# Designing a minibinder against a Thermoprotei methyltransferase type 11 domain-containing protein

Target sequence: MHSWRTHSKELFEGLNGRHSPRLERLVQMLDKRARVLDIGCGSGRNTLFLRKMNFHVVALDIASIPLLNLSIECDKIMATADLTLPFRENSFDAVVDSYTFTFIKNHRLYVGELYRILKPRGLLLLEFDEEPHIVPHSELKHTLYKVFAKAFKVIEIHEIYHAWGRIFDETKRDVPALSAILQPK

Starting minibinder: MIYPFEVDPEESVLIYRKGGQEITVFVPLSKEEIDKLDDEELKKELRKIMERKGFDVSKIKIKVLPRKR

This is the structural model for those sequences.
Amino acid sequence: MHSWRTHSKELFEGLNGRHSPRLERLVQMLDKRARVLDIGCGSGRNTLFLRKMNFHVVALDIASIPLLNLSIECDKIMATADLTLPFRENSFDAVVDSYTFTFIKNHRLYVGELYRILKPRGLLLLEFDEEPHIVPHSELKHTLYKVFAKAFKVIEIHEIYHAWGRIFDETKRDVPALSAILQPK
Amino acid sequence: MIYPFEVDPEESVLIYRKGGQEITVFVPLSKEEIDKLDDEELKKELRKIMERKGFDVSKIKIKVLPRKR
């Protein structure tokens, strides 16, 4: 019997609050005390790093348990990212989407909302793979341009791998993913 | 569009529910702090909190649910 629910604490502990390495690049591009939305914040690994850098962080997740487990003082919102939210246009200096886009169903609405809520010189850090199948970097790049390029220009793009599958099964391979920094056109 | 949020003065959350969508905003006010405010004072404070979180307060209405004894 597969028991990912009994392993979900181990998954979060295996990540051990480790932020995305590419987030370090993003923060170099931001002014002090930037307002950042961590959309799909999960365990808060990226929120923690951003707060340590003294940014104003709004942490959004669909699930209450990750938000309630955040001991970090930040602004917390429970909502789906798949619908329009009453955020002010041009409100955020940056949005961090670390593996939330993978689960978004309405891409057009999502991209439109990201475009609207980001300041004109704002930055989107987007990291994603595609589930449930392992998708090579070339196909992930096609998805990136297909979904985002009408509204966003690509500032940086990196082919990466992440090891989430191997936390529970050492024989599994790292999953190809992209990490990109985008800016509203 | 206007988002009608509700606050229960016995709890520290603002909730919007309509059409299958739910938005919960966690409010950094204790019950004791809420108890010191009348409904209009509470709405004003909550609008400041919502604005800090990046919400467009012109798109938001706040209804304070009846207080309990």
């Amino acid at each position: 019997m597969h028991s990912w629910r009994t392993h979900s604490k181990e998954l979060f502990e295996g990540l051990n609050g480790r932020h995305s390495p590419r987030l370090e690049r993003l923060v170099q591009m931001l002014d002090k005390r930037a307002r950042v939305l961590d959309i799909g914040c999960g365990s808060g690994r990226n929120t923690l790093f951003l707060r340590k850098m003294n940014f104003h962080v709004v942490a959004l997740d669909i699930a209450s348990i990750p938000l309630l487990n955040l001991s970090i003082e930040c602004d917390k919102i429970m909502a789906t990212a798949d619908l329009t939210l009453p955020f002010r246009e041009n409100s955020f200096d940056a949005v961090v989407d670390s593996y939330t886009f993978t689960f978004i169903k309405n891409h057009r609405l999502y991209v439109g909302e990201l475009y609207r809520i980001l300041k004109p010189r704002g930055l989107l850090l987007l990291e994603f793979d595609e589930e449930p199948h392992i998708v090579p970097h070339s196909e992930l790049k096609h998805t990136l341009y297909k979904v985002f390029a009408k509204a966003f220009k690509v500032i940086e793009i990196h082919e990466i791998y992440h090891a989430w599958g191997r936390i529970f099964d050492e024989t599994k391979r790292d999953v190809p993913a992209l990490s990109a920094i985008l800016q509203p056109k | 569009m206007i988002y009608p949020f509700e606050v229960d003065p016995e709890e520290s959350v603002l909730i919007y529910r309509k059409g299958g969508q739910e938005i919960t905003v966690f409010v950094p006010l204790s019950k004791e702090e809420i108890d010191k405010l009348d409904d209009e004072e509470l709405k004003k404070e909550l609008r400041k909190i919502m604005e800090r979180k990046g919400f467009d307060v012109s798109k938001i209405k706040i209804k304070v649910l009846p207080r309990k004894r």

All structures and binding effects here are computed rather than measured, so they may be mistaken.

## Variant 1

What happens with lysine in place of Gln21, in the binder's third strand?

The variant is predicted to bind much more weakly. Gln21 rests against target Leu83 and hydrogen-bonds to the backbone of Thr84, whereas the lysine variant cannot be placed reliably. A neutral amide probably suits this loop better than a long, charged side chain. The starting sequence remains the working design.

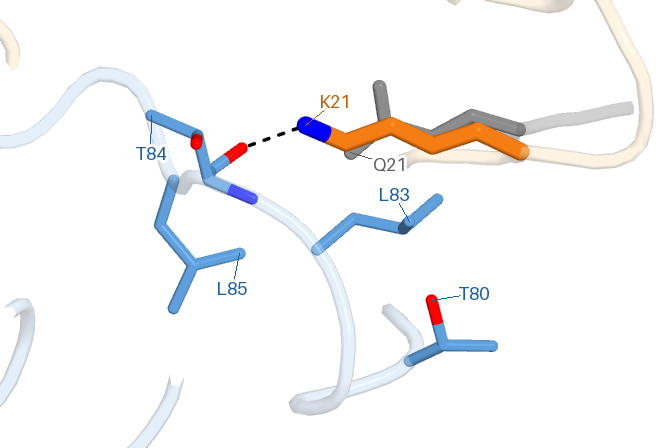
Lysine in place of Gln21 near target Leu83 and Thr84, with the old side chain gray, the new one orange and target residues blue. Dashes in these pictures mark polar contacts in a single prediction; the text goes by what most predictions agree on, which may be fewer bonds.

## Variant 2

What about aspartate in place of Val25, in the third strand, with leucine in place of loop residue Asp56?

This is a far poorer predicted binder, with no dependable pose. Val25 only grazes target Lys76, while Asp56 lies against target Arg88 and shares a backbone hydrogen bond with Pro86. Adding charge to the strand or removing it beside Arg88 could each be responsible.

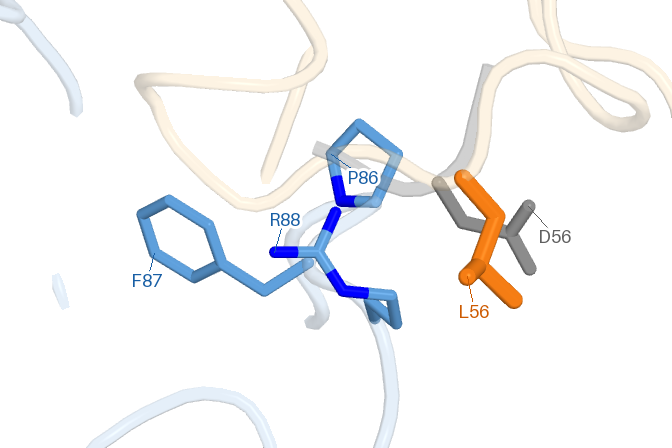
Leucine in place of Asp56 near target Pro86, Phe87 and Arg88, with the variant laid onto the earlier pose.

## Variant 3

How does leucine fare in place of Phe26, on the same strand?

Predicted binding is much weaker. Phe26 pairs its backbone with target Lys76 and leans against that residue; with leucine, no reliable complex emerges. Leucine could offer the same backbone bond, so the broad aromatic ring probably matters.

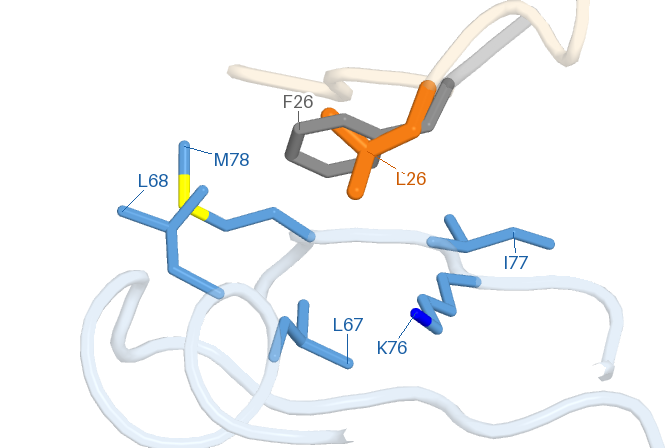
Leucine in place of Phe26 near target Leu67, Leu68 and Lys76.

## Variant 4

What follows from valine in place of Ile23, in the third strand, and aspartate in place of loop residue Phe55?

Predicted binding is about the same, and neither substitution is kept. Val23 retains target Pro86 but loses Ala79 and Leu85. Asp55 keeps the backbone bond to target Arg88 but gives up the ring's contacts with Ile77, Pro86 and Phe87. New contacts may compensate: binder Gln21 reaches target Ala79 and Thr80, and binder Val25 meets Ile77.

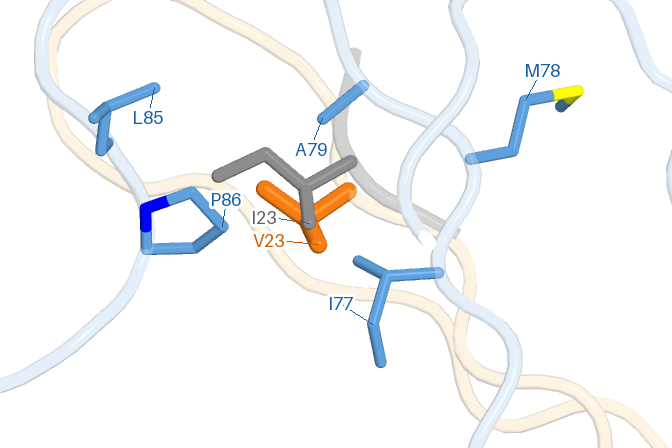
Valine in place of Ile23 near target Ala79, Leu85 and Pro86.

## Variant 5

What is the effect of alanine in place of Tyr3, in the first strand?

The design is predicted to bind more weakly. Tyrosine covers target Pro86, while alanine makes no lasting target contact. Aromatic rings stack well against proline, so losing that cover is a plausible cause.

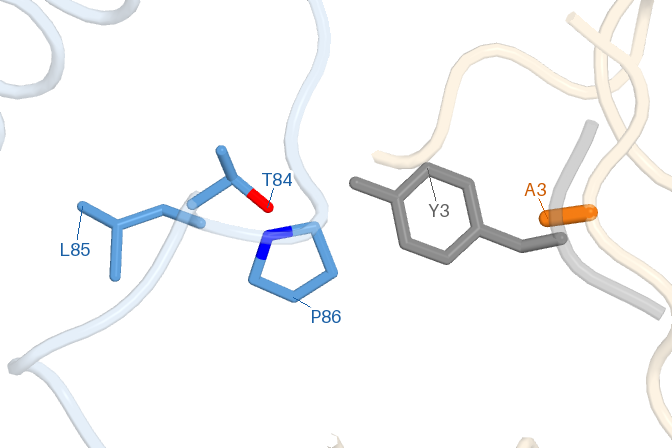
Alanine in place of Tyr3 near target Thr84, Leu85 and Pro86.

## Variant 6

What comes of methionine in place of loop residue Leu37 and arginine in place of Lys53, in the second helix?

The pair gives a better predicted binder and becomes the working design. Neither residue at position 37 steadily touches the target. Arg53 keeps lysine's contact and salt bridge with target Asp75, while binder Arg52 loses its own bridge there. These contacts do not explain the gain, and neither substitution can take sole credit.

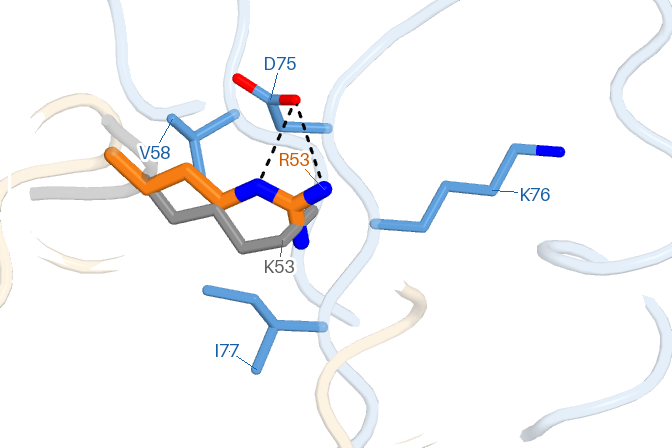
Arginine in place of Lys53 near target Val58, Asp75, Lys76 and Ile77.

## Variant 7

How does the design respond to phenylalanine in place of Tyr3 and glutamine in place of Glu22, in the third strand?

It is predicted to bind far more weakly. Phe3 still meets target Pro86, and Gln22, like glutamate, only brushes target Met78, Ala79 and Thr80. The lost hydroxyl or the lost charge may matter, but the contacts give no clear answer.

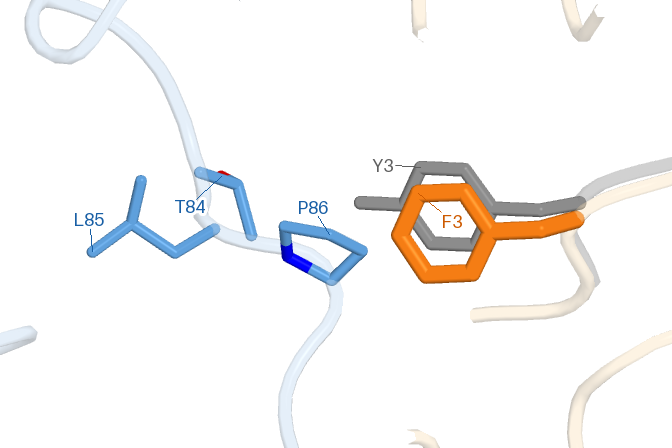
Phenylalanine in place of Tyr3 near target Thr84, Leu85 and Pro86.

## Variant 8

What does lysine in place of Gln21 do now that the binder carries Met37 and Arg53?

It again makes a much poorer predicted binder, without a trustworthy pose. The repeat supports the inference that glutamine's fit against target Leu83 and its bond to Thr84 help seat the strand.

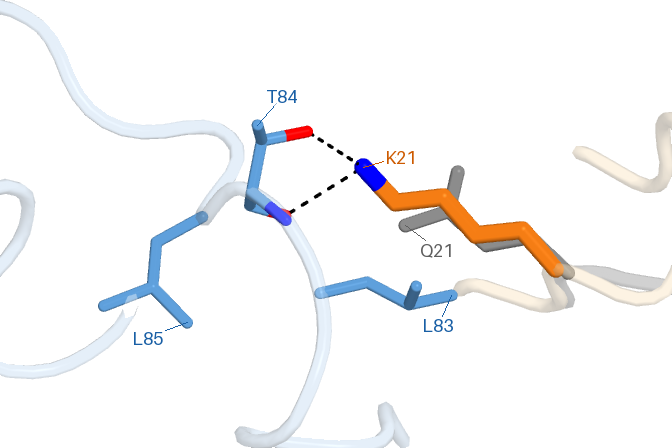
Lysine in place of Gln21 near target Leu83, Thr84 and Leu85.

## Variant 9

What about tryptophan in place of Glu51, in the second helix?

Predicted binding weakens. Glutamate only skims target Arg35 and Arg88, whereas Trp51 lies against Arg88 and bonds to it through the backbone. However, binder Tyr3 loses target Pro86, and other contacts with that loop lapse too. The bulky ring may gain its contact by shifting the binder.

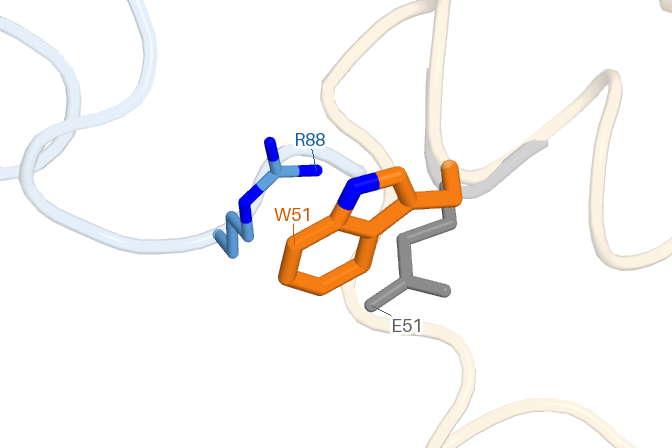
Tryptophan in place of Glu51 beside target Arg88.

## Variant 10

How does lysine fare in place of Pro4, in the first strand?

The prediction is essentially unchanged, and proline stays. Neither residue holds a target contact. Binder Glu51 and Gly54 gain backbone bonds to target Arg88 while contacts with Leu85, Pro86 and Phe87 slip, so such rearrangements need not be costly.

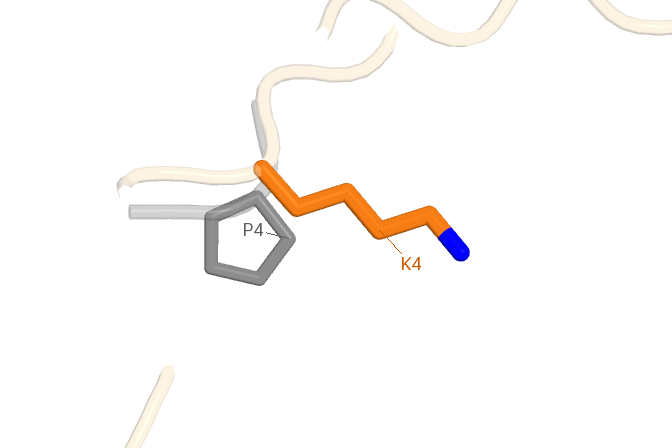
Lysine in place of Pro4, with no target residue close enough to draw.

## Variant 11

What happens with threonine in place of loop residue Glu11 and glutamate in place of Lys48, in the second helix?

The variant is predicted to bind much more weakly. Neither position steadily touches the target before or after, and the shifts elsewhere resemble those of variant 10. The contacts leave the loss unexplained, though an effect on the binder's own fold is possible.

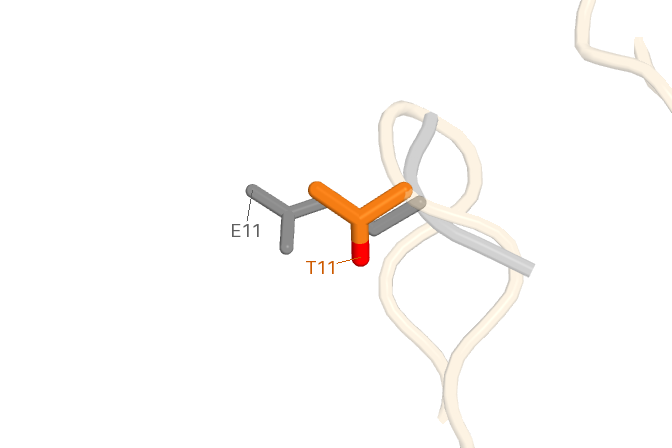
Threonine in place of Glu11, with no target residue close enough to draw.

## Variant 12

What is the effect of phenylalanine in place of Arg53?

This variant is predicted to bind more tightly and becomes the working design. Arginine contacts target Asp75 and forms a salt bridge with it; phenylalanine spreads across Asp75, Lys76 and Ile77. Binder Arg52 meanwhile regains its bridge to Asp75. The likely benefit is wider packing, with a neighbor supplying the charge pairing.

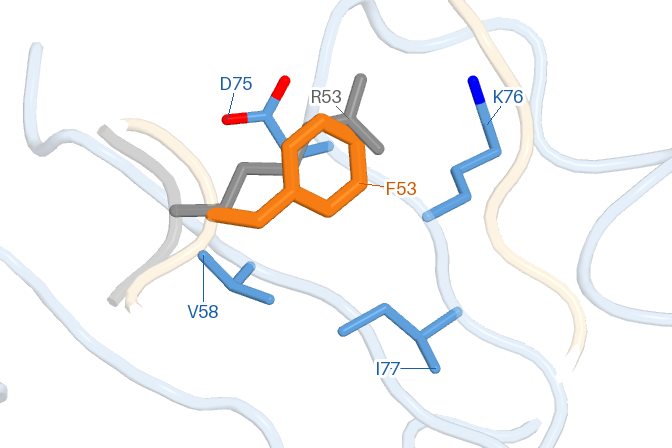
Phenylalanine in place of Arg53 near target Asp75, Lys76 and Ile77.

## Variant 13

What follows from tyrosine in place of Phe55?

The result is a far poorer predicted binder. Tyr55 keeps target Pro86 but loses Ile77, Phe87 and the backbone bond to Arg88. Binder Phe53 also loses target Lys76, although binder Phe26 picks up Leu67. The added hydroxyl may not fit where the phenylalanine ring sits.

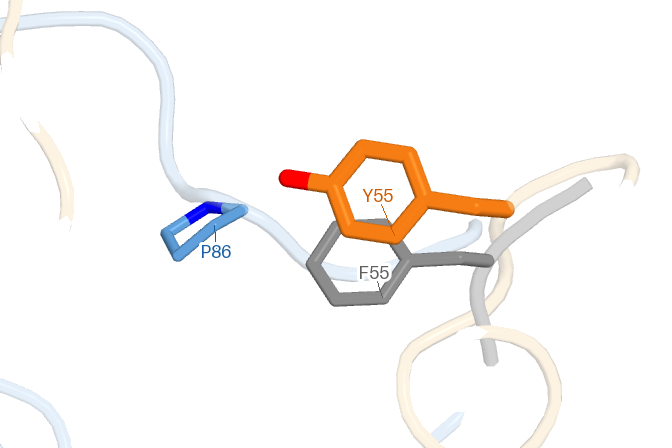
Tyrosine in place of Phe55 beside target Pro86, with the old binder laid onto the new pose.

## Variant 14

How does aspartate do in place of Phe53?

It is predicted to bind more weakly. Asp53 touches target Val58 and Asp75 but no longer reaches Lys76 or Ile77. Reduced packing and repulsion from the negative charge of Asp75 probably both contribute.

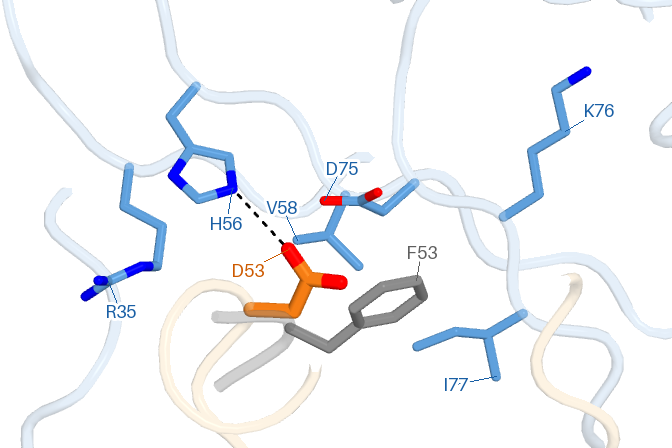
Aspartate in place of Phe53 near target Val58, Asp75, Lys76 and Ile77.

## Variant 15

What comes of glutamine in place of Glu51?

Predicted binding holds about level, and glutamate stays. A glancing contact with target Arg88 becomes a backbone hydrogen bond, to no evident advantage. The negative charge seems dispensable here.

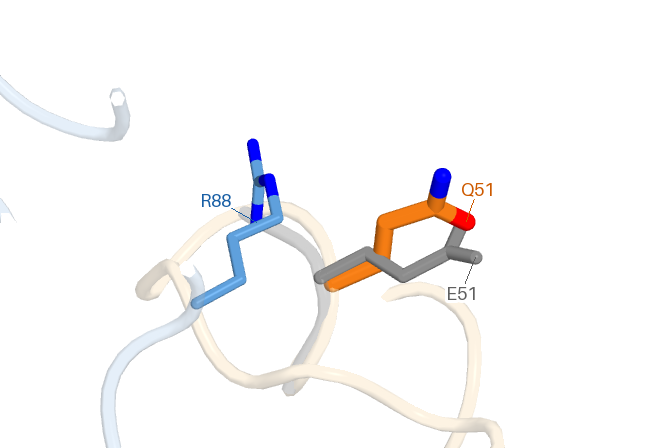
Glutamine in place of Glu51 beside target Arg88.

## Variant 16

What about proline in place of Asp56?

Binding is predicted to be far weaker. Pro56 touches target Phe87 and Arg88, but the backbone bond to Pro86 is gone. Proline has no amide hydrogen to donate and restricts the loop. Since other variants lose that bond at little cost, the constraint or the missing charge may matter too.

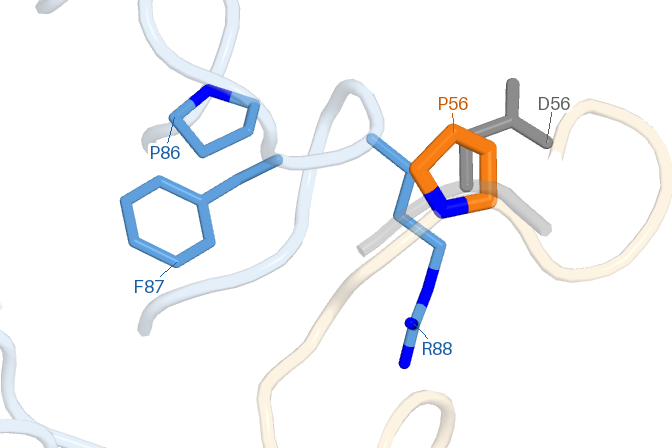
Proline in place of Asp56 near target Pro86, Phe87 and Arg88.

## Variant 17

What happens with tryptophan in place of Glu51 together with valine in place of Phe55?

The combination is a much poorer predicted binder. Trp51 again lies against target Arg88, and binder Tyr3 gains a hydrogen bond to target Thr84. Val55 keeps its backbone bond to Arg88 but loses Ile77, Pro86 and Phe87. Tryptophan alone weakened predicted binding earlier, so the missing phenylalanine ring cannot take all the blame.

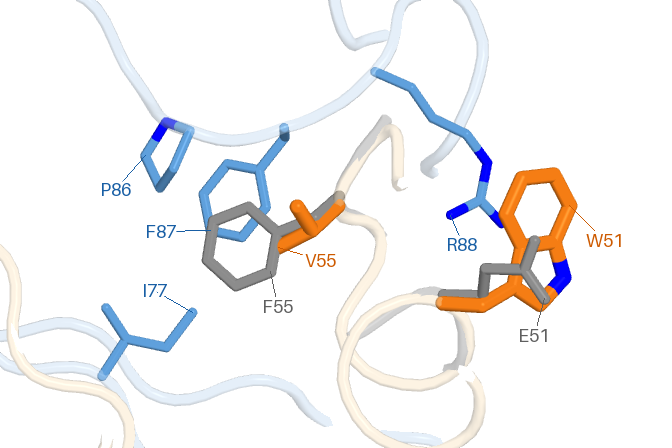
Valine in place of Phe55 and tryptophan in place of Glu51 near target Ile77, Pro86, Phe87 and Arg88.

## Variant 18

How does isoleucine fare in place of Thr24, in the third strand?

It makes a better predicted binder and is kept. Both residues pair their backbone with target Met78 and rest against it. Isoleucine retains threonine's strand-favoring branched shape while offering more nonpolar surface, which probably suits methionine better.

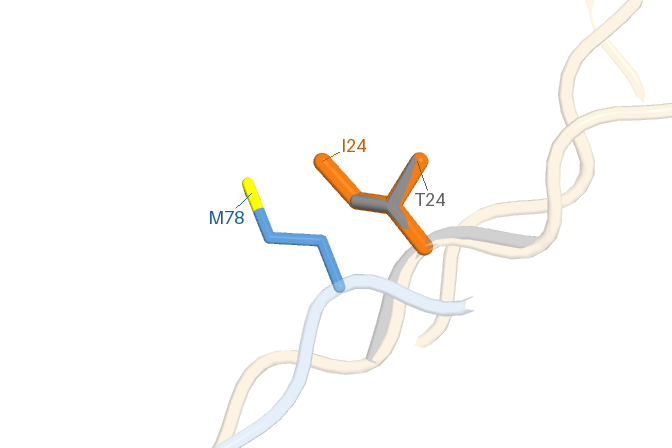
Isoleucine in place of Thr24 beside target Met78.

## What this target wants from a binder

The best design overall is variant 18, carrying Ile24, Met37 and Phe53. It is predicted to bind far more tightly than the starting design, with a confidently modelled interface.

Final sequence: MIYPFEVDPEESVLIYRKGGQEIIVFVPLSKEEIDKMDDEELKKELRKIMERFGFDVSKIKIKVLPRKR

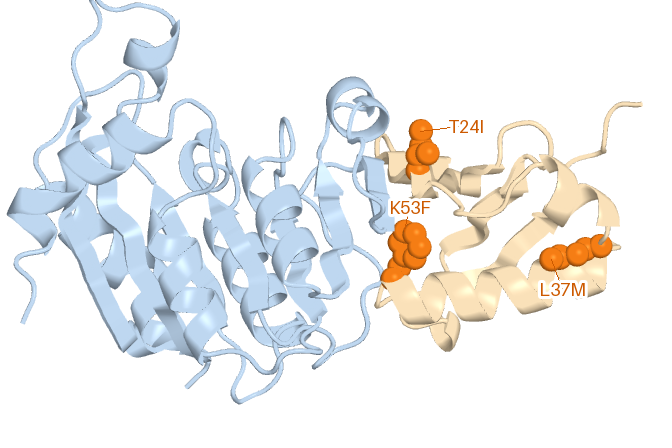
The final complex, with the target pale blue, the binder pale orange and side chains that differ from the start as orange spheres.

The predictions favor a binder strand that pairs with target Lys76 and Met78, presenting an aromatic ring at position 26 and a branched, nonpolar side chain at 24. They also favor binder Gln21 beside target Leu83 and Thr84, and binder Tyr3 over target Pro86.

From the second helix, the preferred arrangement lays Phe53 across target Asp75 to Ile77 while binder Arg52 supplies the salt bridge. In the following loop, Asp56 sits beside target Arg88, and Phe55 fits among target Ile77, Pro86 and Phe87, although one double substitution removes that ring without a predicted loss.

The predictions argue against lysine at binder position 21, alanine at 3, leucine at 26, tryptophan at 51, aspartate at 53, tyrosine at 55 and proline at 56. They also call for care away from the interface, where substitutions can weaken predicted binding without touching the target.